# Single substitutions in a nanobody directed at a Saccharopolyspora anti-anti-sigma factor

The target is an anti-anti-sigma factor from Saccharopolyspora.

Target sequence: MVSNADSPGPVPPQRGGSRRAPGPAPGALRVRVFQPGEGVVVVQVEGELDLAARNLLTGPLNEQLEAAVTVLVLDLSHVTFINSEGAAALVEARRLAEGRRTELVLVSSRAVDRLLRLLELTGRFNYAAREESSAR

Parent nanobody, numbered sequentially from its first residue: EVQLVESGGGLVQPGGSLRLSCAASGFTISDYNMAWFRQAPGKEREFVAESPRVGLTVYGASVVGRFTMSRDDSKNTVYLQMNSLRAEDTAVYYCAAARKGPVKFYADYWGQGTLVTVSS

Predicted starting complex, target first:
Amino acid sequence: MVSNADSPGPVPPQRGGSRRAPGPAPGALRVRVFQPGEGVVVVQVEGELDLAARNLLTGPLNEQLEAAVTVLVLDLSHVTFINSEGAAALVEARRLAEGRRTELVLVSSRAVDRLLRLLELTGRFNYAAREESSAR
Amino acid sequence: EVQLVESGGGLVQPGGSLRLSCAASGFTISDYNMAWFRQAPGKEREFVAESPRVGLTVYGASVVGRFTMSRDDSKNTVYLQMNSLRAEDTAVYYCAAARKGPVKFYADYWGQGTLVTVSS
């Protein structure tokens, strides 16, 4: 039925197997996981990254890190809001990745950049290139 | 014999640009994760950028938005385009390669480095 076309380009095809059709509540967190190549996993995060979202993100991250992943891309380009609890989730993700000798890479967003800068956490992470916006 | 040879370093004013090259011989870079590191006098080696065999190019926080790493597999060479240079970018820049996993955890090969000095 529905294809997710909110970002053309190298987005793998996904079919929602969800019980409920589309249109999540505004700001609701959505997490999608896919593996574009051997040893590389992308965790896409959309919406608001706060305390409640932290719990939803932790499980998928742990599962990928146990799967002998070499590179974990945390795609935050569609995160529209983040608070200090969300930032703590990112710091924890970094800790878990380093414990597994997995490279954590952030694809950031304006909201994420702003908060990490405010909390003086920007230097704690490595980042993907920012030449093209993935705001679509 | 495996070699990584960096070139393109030099003296540049703040705000200027330089392009570094790293030519590889003895192995094919298309099979490797390639990376740049730098070491300023009296400081520990710092990750700059990595072009993994598969996936997105990765940058350290201090250079993202200013530096662009690329690779040309046909010339067995990687590049680092450095724009908006600052005094803090003064360092010896090293090219490195790893077949298995991110270079920052383990490198199979290192170059000997090229000096970049950013000074007015």

Nothing here has been assayed; the structures and every effect on binding are computed by models.

Mutant 1. Relative to the parent sequence, tyrosine in place of Lys104 makes the predicted interaction with the target much weaker, and the parent is retained. Lys104 lies in CDR3, where it packs against the target's Glu103 and forms a salt bridge with it. Tyr104 still packs on Glu103, and the neighboring Phe105 of the binder now reaches that residue too, but the salt bridge is gone. The likely reason is charge: tyrosine is neutral and cannot replace lysine's attraction to an acidic residue.

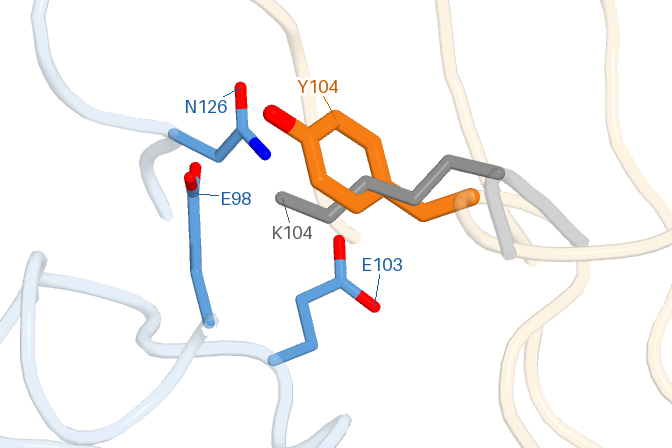
Close-up of tyrosine in place of Lys104, with the old side chain in gray, the new one in orange and target residues Glu98, Glu103 and Asn126 in blue. In every panel, a dashed line is a polar contact in that particular model; only those that persist from model to model count as bonds in the text.

Mutant 2. For the swap of Lys104 to glutamate, the predicted change in affinity is a large loss, and Lys104 stays in the parent sequence. The lysine's packing and salt bridge with the target's Glu103 both disappear. Glu104 instead pairs with Arg94 of the target, so the new side chain does find a partner of opposite charge. That partner does not appear to compensate, probably because the swap also places a negative charge in a region where the target is itself acidic.

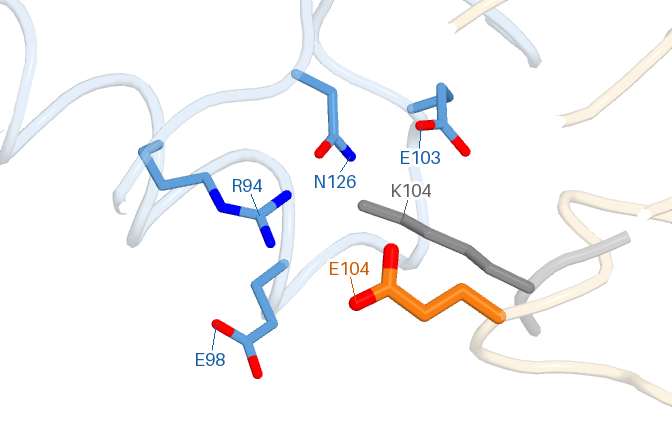
Close-up of glutamate in place of Lys104, with target residues Arg94, Glu98, Glu103 and Asn126.

Mutant 3. In simulations of the complex with the target, the mutant with tyrosine in place of Pro102 is predicted to bind far less favorably than the parent sequence, which carries on unchanged. Pro102 is a CDR3 residue that packs on two target residues, Thr70 in a loop and Glu103 in a strand. The model does not settle on a reliable placement for the tyrosine mutant, so its contacts cannot be compared with the proline's, and the cause of the loss stays open.

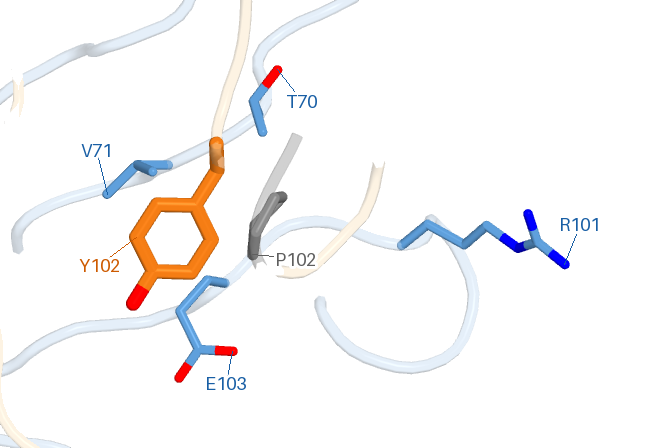
Close-up of tyrosine in place of Pro102, with target residues Thr70, Val71, Arg101 and Glu103.

Mutant 4. Relative to the parent sequence, methionine in place of Phe105 is predicted to make the interaction much weaker, and the phenylalanine is kept. In CDR3, Phe105 packs on the target's loop residues Arg101 and Thr102, while its backbone hydrogen-bonds to Arg101. The mutant's pose is uncertain, so the fate of these contacts is unknown. Methionine is also nonpolar and fairly large but has no aromatic ring, which may be what is missed beside the arginine.

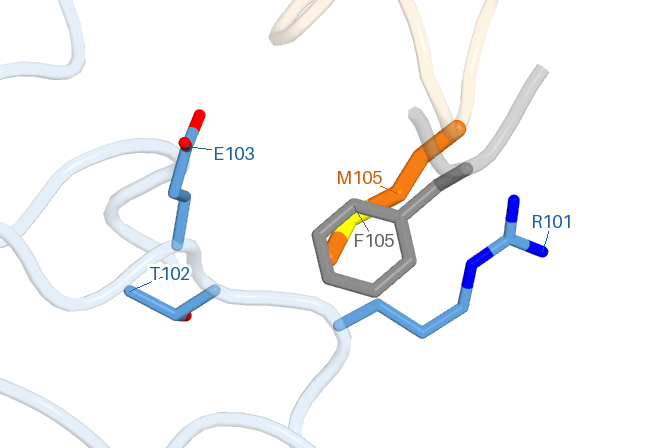
Close-up of methionine in place of Phe105, with target residues Arg101, Thr102 and Glu103.

Mutant 5. Asparagine in place of Phe105 gives a large predicted loss of affinity, and the parent sequence does not change. The residue replaced is the one that covers Arg101 and Thr102 of the target. No dependable pose emerges for the mutant, so the explanation is tentative: asparagine is smaller and polar, and offers neither the nonpolar surface nor the aromatic ring of phenylalanine.

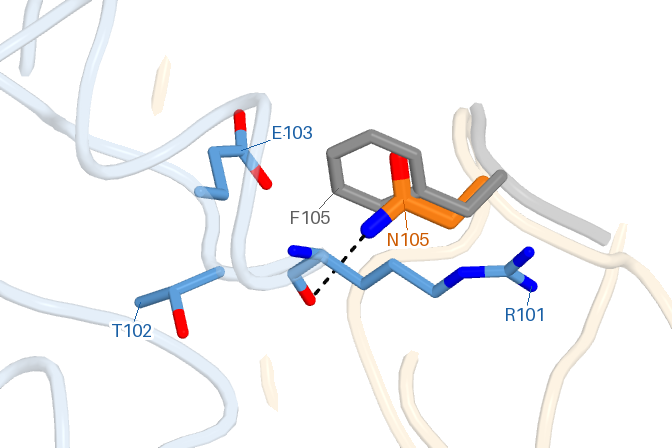
Close-up of asparagine in place of Phe105, with target residues Arg101, Thr102 and Glu103.

Mutant 6. In simulations of the complex, the mutant with threonine in place of Tyr106 is predicted to bind far less favorably than the parent sequence, so Tyr106 remains. This CDR3 tyrosine makes only slight contact with the target's Arg101, and Thr106 makes no lasting contact at all. Losing so small a touch hardly accounts for so large an effect. The bulky aromatic side chain may instead help to support the loop around it, though the contacts do not show this.

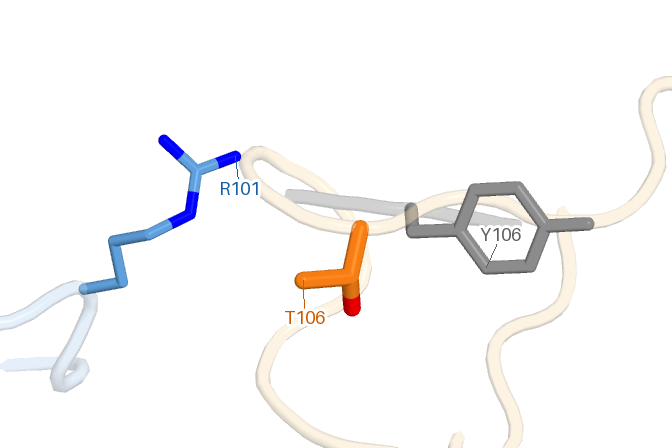
Close-up of threonine in place of Tyr106, with target residue Arg101.

Mutant 7. Relative to the parent sequence, asparagine in place of Glu50 makes the predicted interaction much weaker, and Glu50 is retained. This CDR2 residue sits near the target's Glu103, a pairing of like charges that should be unfavorable in itself. Neutral asparagine removes the repulsion, yet the prediction worsens and the mutant's placement is unreliable. The contacts do not explain why glutamate is preferred.

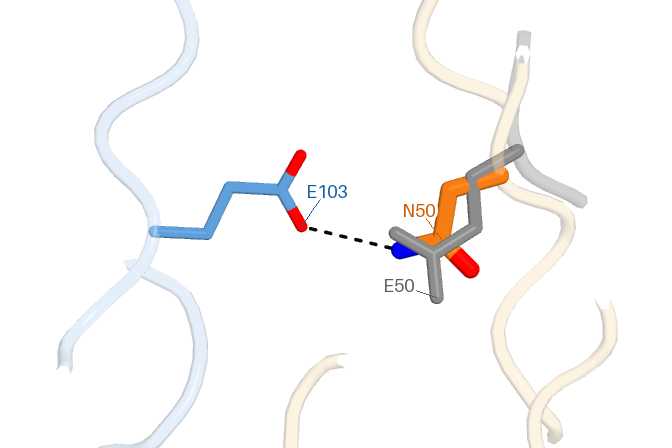
Close-up of asparagine in place of Glu50, with target residue Glu103.

Mutant 8. For glycine in place of Lys104, the predicted change in affinity is again a large loss, leaving the parent sequence as it is. Glycine has no side chain with which to pack on the target's Glu103 or form a salt bridge with it. Although the mutant's pose is not well defined, the result agrees with those for tyrosine and glutamate: each of the three swaps removes the positive charge.

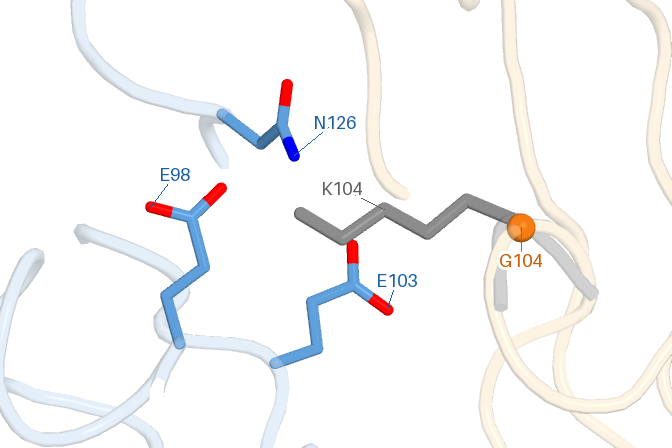
Close-up of glycine in place of Lys104, with target residues Glu98, Glu103 and Asn126.

Mutant 9. In simulations of the complex with the target, the mutant with glutamine in place of Pro102 is predicted to bind far less favorably than the parent sequence, and the proline stays. Pro102 lies against the target's Thr70 and Glu103. Glutamine is polar and could in principle hydrogen-bond with either, but the model finds no trustworthy pose in which to look for such a bond. The contacts therefore give no reason for the loss.

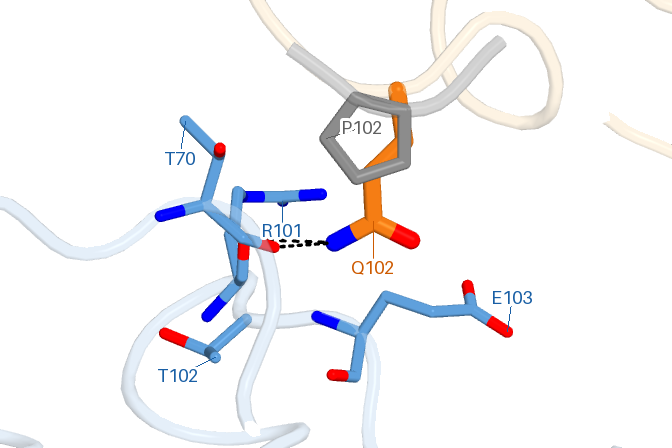
Close-up of glutamine in place of Pro102, with target residues Thr70, Arg101, Thr102 and Glu103.

Mutant 10. Relative to the parent sequence, isoleucine in place of Val54 makes the predicted interaction neither stronger nor weaker, and the valine is kept. Val54, in CDR2, only grazes Gly37 and Val40 of the target; Ile54 grazes Val40 alone. The two side chains are both nonpolar and differ little in size, which fits the near-identical predictions.

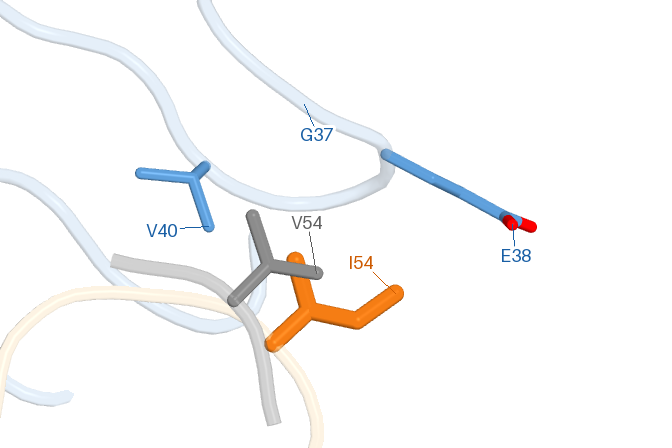
Close-up of isoleucine in place of Val54, with target residues Gly37, Glu38 and Val40.

Mutant 11. Histidine in place of Phe105 brings a large predicted loss of affinity, and the parent sequence keeps its phenylalanine. Histidine does have an aromatic ring, but a smaller and more polar one. The mutant's pose is uncertain, so whether the ring still meets the target's Arg101 and Thr102 cannot be said. A plausible reading is that aromaticity alone is not enough here and that a nonpolar surface is needed as well.

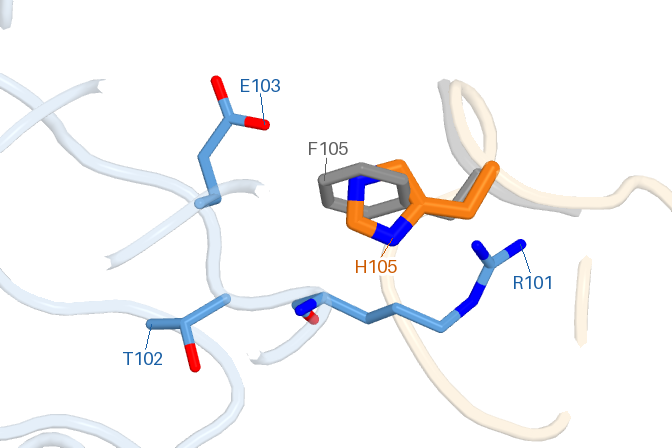
Close-up of histidine in place of Phe105, with target residues Arg101, Thr102 and Glu103.

Mutant 12. In simulations of the complex, the mutant with valine in place of Leu56 is predicted to bind more favorably than the parent sequence, and it becomes the new parent. Residue 56 is in CDR2, and both the leucine and the valine pack on Ala128, in a loop of the target. The main contact is thus the same before and after. Valine is the smaller nonpolar side chain and may simply fit better, but the contacts do not demonstrate this.

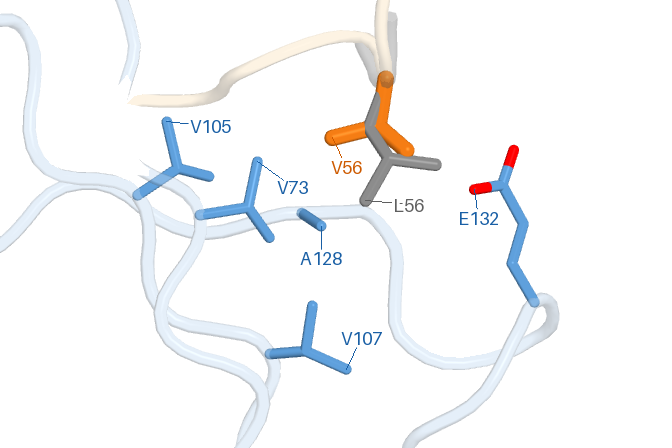
Close-up of valine in place of Leu56, with target residues Val73, Val105, Val107, Ala128 and Glu132.

Mutant 13. Relative to the parent sequence, now carrying Val56, tyrosine in place of Pro52 makes the predicted interaction much stronger, and this swap too is carried forward. Pro52, in CDR2, has no lasting contact with the target. Tyr52 packs on the target's Thr70, Val71 and Glu103 and forms a hydrogen bond with Glu103. Val58 of the binder also comes to pack on Glu103, while Lys104 no longer does. The gain probably comes from a large aromatic side chain, able to hydrogen-bond, filling a position that had contributed nothing directly.

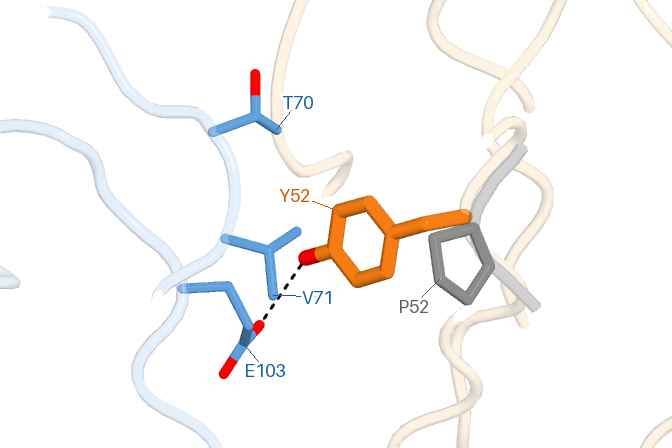
Close-up of tyrosine in place of Pro52, with target residues Thr70, Val71 and Glu103.

Mutant 14. For aspartate in place of Phe105, the predicted change in affinity is a plain loss, and the parent sequence, with Tyr52 and Val56, stands. Phe105 packs on the target's Arg101 and Thr102; Asp105 keeps only the arginine. Opposite charges should attract here, but this apparently does not make up for the missing nonpolar, aromatic surface.

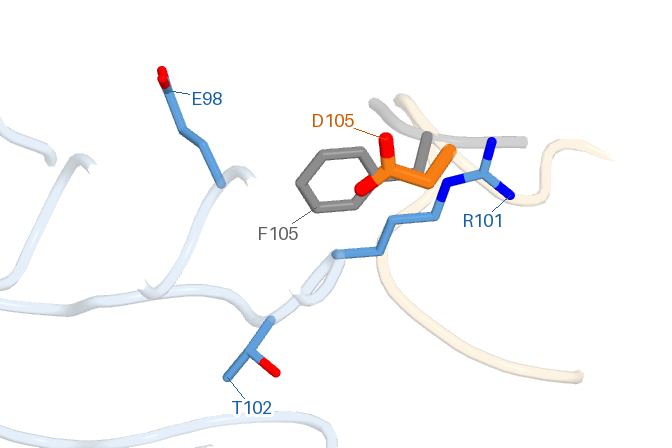
Close-up of aspartate in place of Phe105, with target residues Glu98, Arg101 and Thr102.

Mutant 15. In simulations of the complex with the target, the mutant with threonine in place of Tyr59 is predicted to bind far less favorably than the parent sequence, and Tyr59 is retained. At this CDR2 position the backbone hydrogen-bonds with the backbone of the target's Tyr127, and threonine preserves that bond. Thr57 of the binder even gains a similar one with Ala129. What goes is the tyrosine side chain's packing on Ala129, so the loss most likely reflects the smaller side chain.

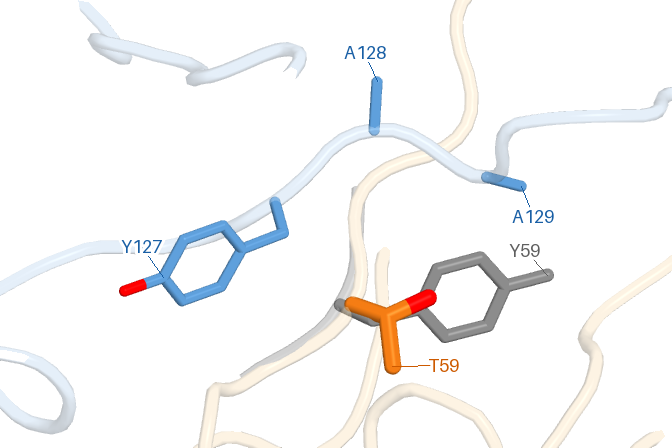
Close-up of threonine in place of Tyr59, with target residues Tyr127, Ala128 and Ala129.

Mutant 16. Relative to the parent sequence, proline in place of Phe105 makes the predicted interaction much weaker, and the parent is unaltered. Pro105 only skims the target's Arg101 and loses Thr102. The disturbance spreads to CDR2: Tyr52 gives up its packing on Thr70 and its hydrogen bond with Glu103, and Glu50 is no longer close to Glu103. Proline is nonpolar but small and not aromatic, so it probably covers too little of the target's surface.

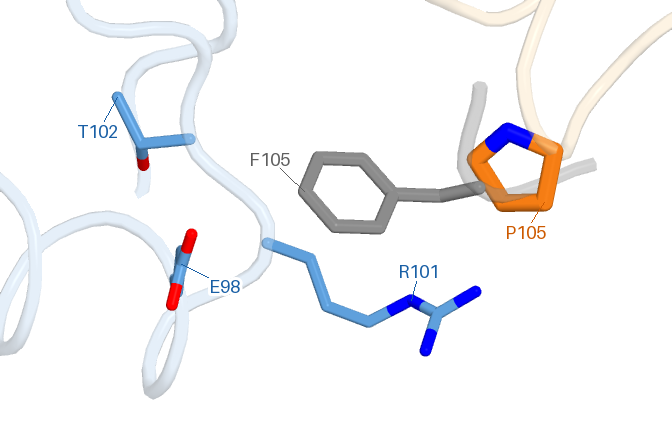
Close-up of proline in place of Phe105, with target residues Glu98, Arg101 and Thr102.

Mutant 17. Valine in place of Pro102 yields a large predicted loss of affinity, and the proline is kept. Valine is close to proline in size and equally nonpolar, so neither property explains why Pro102 is favored beside the target's Thr70 and Glu103. The mutant has no reliable pose. Proline's rigid ring, which tyrosine, glutamine and valine all lack, may matter to the shape of the loop, but this is only a guess.

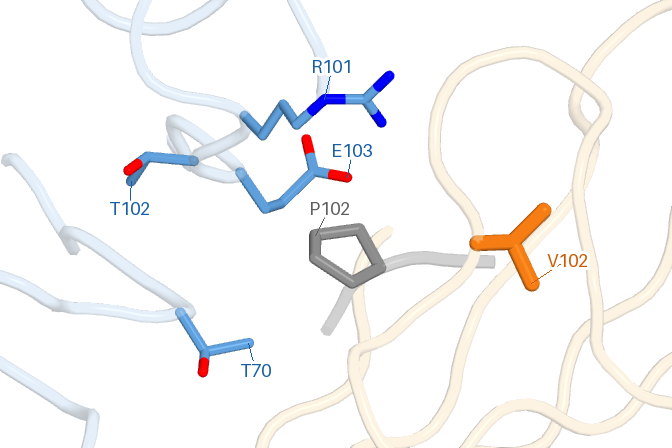
Close-up of valine in place of Pro102, laid onto the earlier design's pose, with target residues Thr70, Arg101, Thr102 and Glu103.

Mutant 18. In simulations of the complex, the mutant with tyrosine in place of Val56 is predicted to bind far less favorably than the parent sequence, which keeps its valine. In this parent, Val56 packs on Val73, in a strand of the target, and Tyr56 does the same. The changes lie nearby: Tyr52 loses its hydrogen bond with Glu103, Val58 loses its packing there, and Glu50 moves away from the same residue. Tyrosine's greater bulk probably displaces these neighbors.

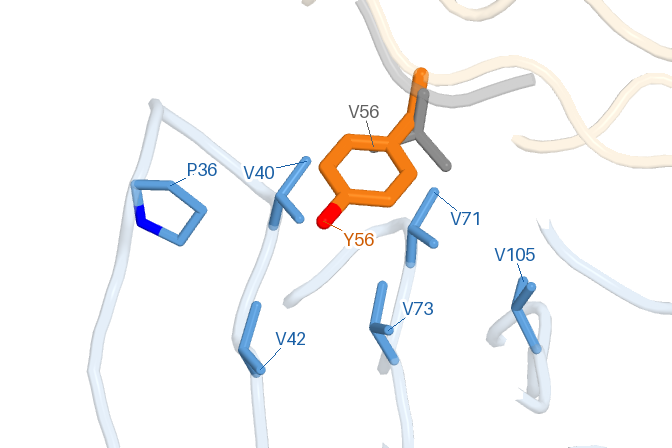
Close-up of tyrosine in place of Val56, with target residues Pro36, Val40, Val42, Val71, Val73 and Val105.

The best design overall is therefore the starting nanobody with two swaps, valine in place of Leu56 and tyrosine in place of Pro52. It is predicted to bind far more favorably than the starting sequence.

Final nanobody sequence: EVQLVESGGGLVQPGGSLRLSCAASGFTISDYNMAWFRQAPGKEREFVAESYRVGVTVYGASVVGRFTMSRDDSKNTVYLQMNSLRAEDTAVYYCAAARKGPVKFYADYWGQGTLVTVSS

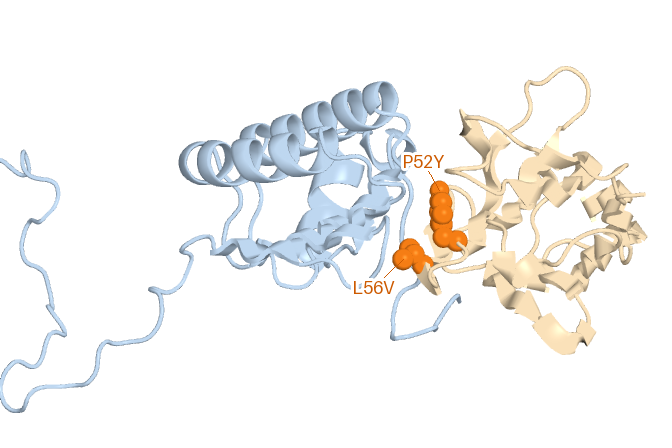
The whole final complex, with the target in pale blue, the binder in pale orange and the side chains that differ from the starting nanobody shown as orange spheres.

What this target wants from a binder, as far as the predictions go, centers on its Glu103. They favor a positive charge at position 104, where lysine forms salt bridges with Glu98 and Glu103 in the final model, and where neutral, negative and absent side chains all fare much worse. They also favor tyrosine at position 52, which both packs on Glu103 and hydrogen-bonds with it.

Beside Arg101 and Thr102, position 105 calls for phenylalanine: a nonpolar side chain without the ring, a polar ring, and small or acidic side chains are all predicted to weaken binding. Along the target's valine-rich strands, position 56 suits a compact nonpolar residue, with valine ahead of leucine and tyrosine much worse, while position 54 accepts valine or isoleucine equally. Position 59 favors tyrosine over threonine, even though the backbone hydrogen bond survives the swap.

Some preferences come without a clear reason. Pro102 is best left alone, since polar, aromatic and compact nonpolar replacements all fail in the predictions. Tyr106 and Glu50 were each tested with one swap only, and both swaps are predicted to be costly, although Tyr106 scarcely meets the target and Glu50 faces a like charge. The predictions thus advise against judging a residue by its direct contacts alone, and against placing bulk at position 56, where it may disturb the contacts that neighboring residues make with Glu103.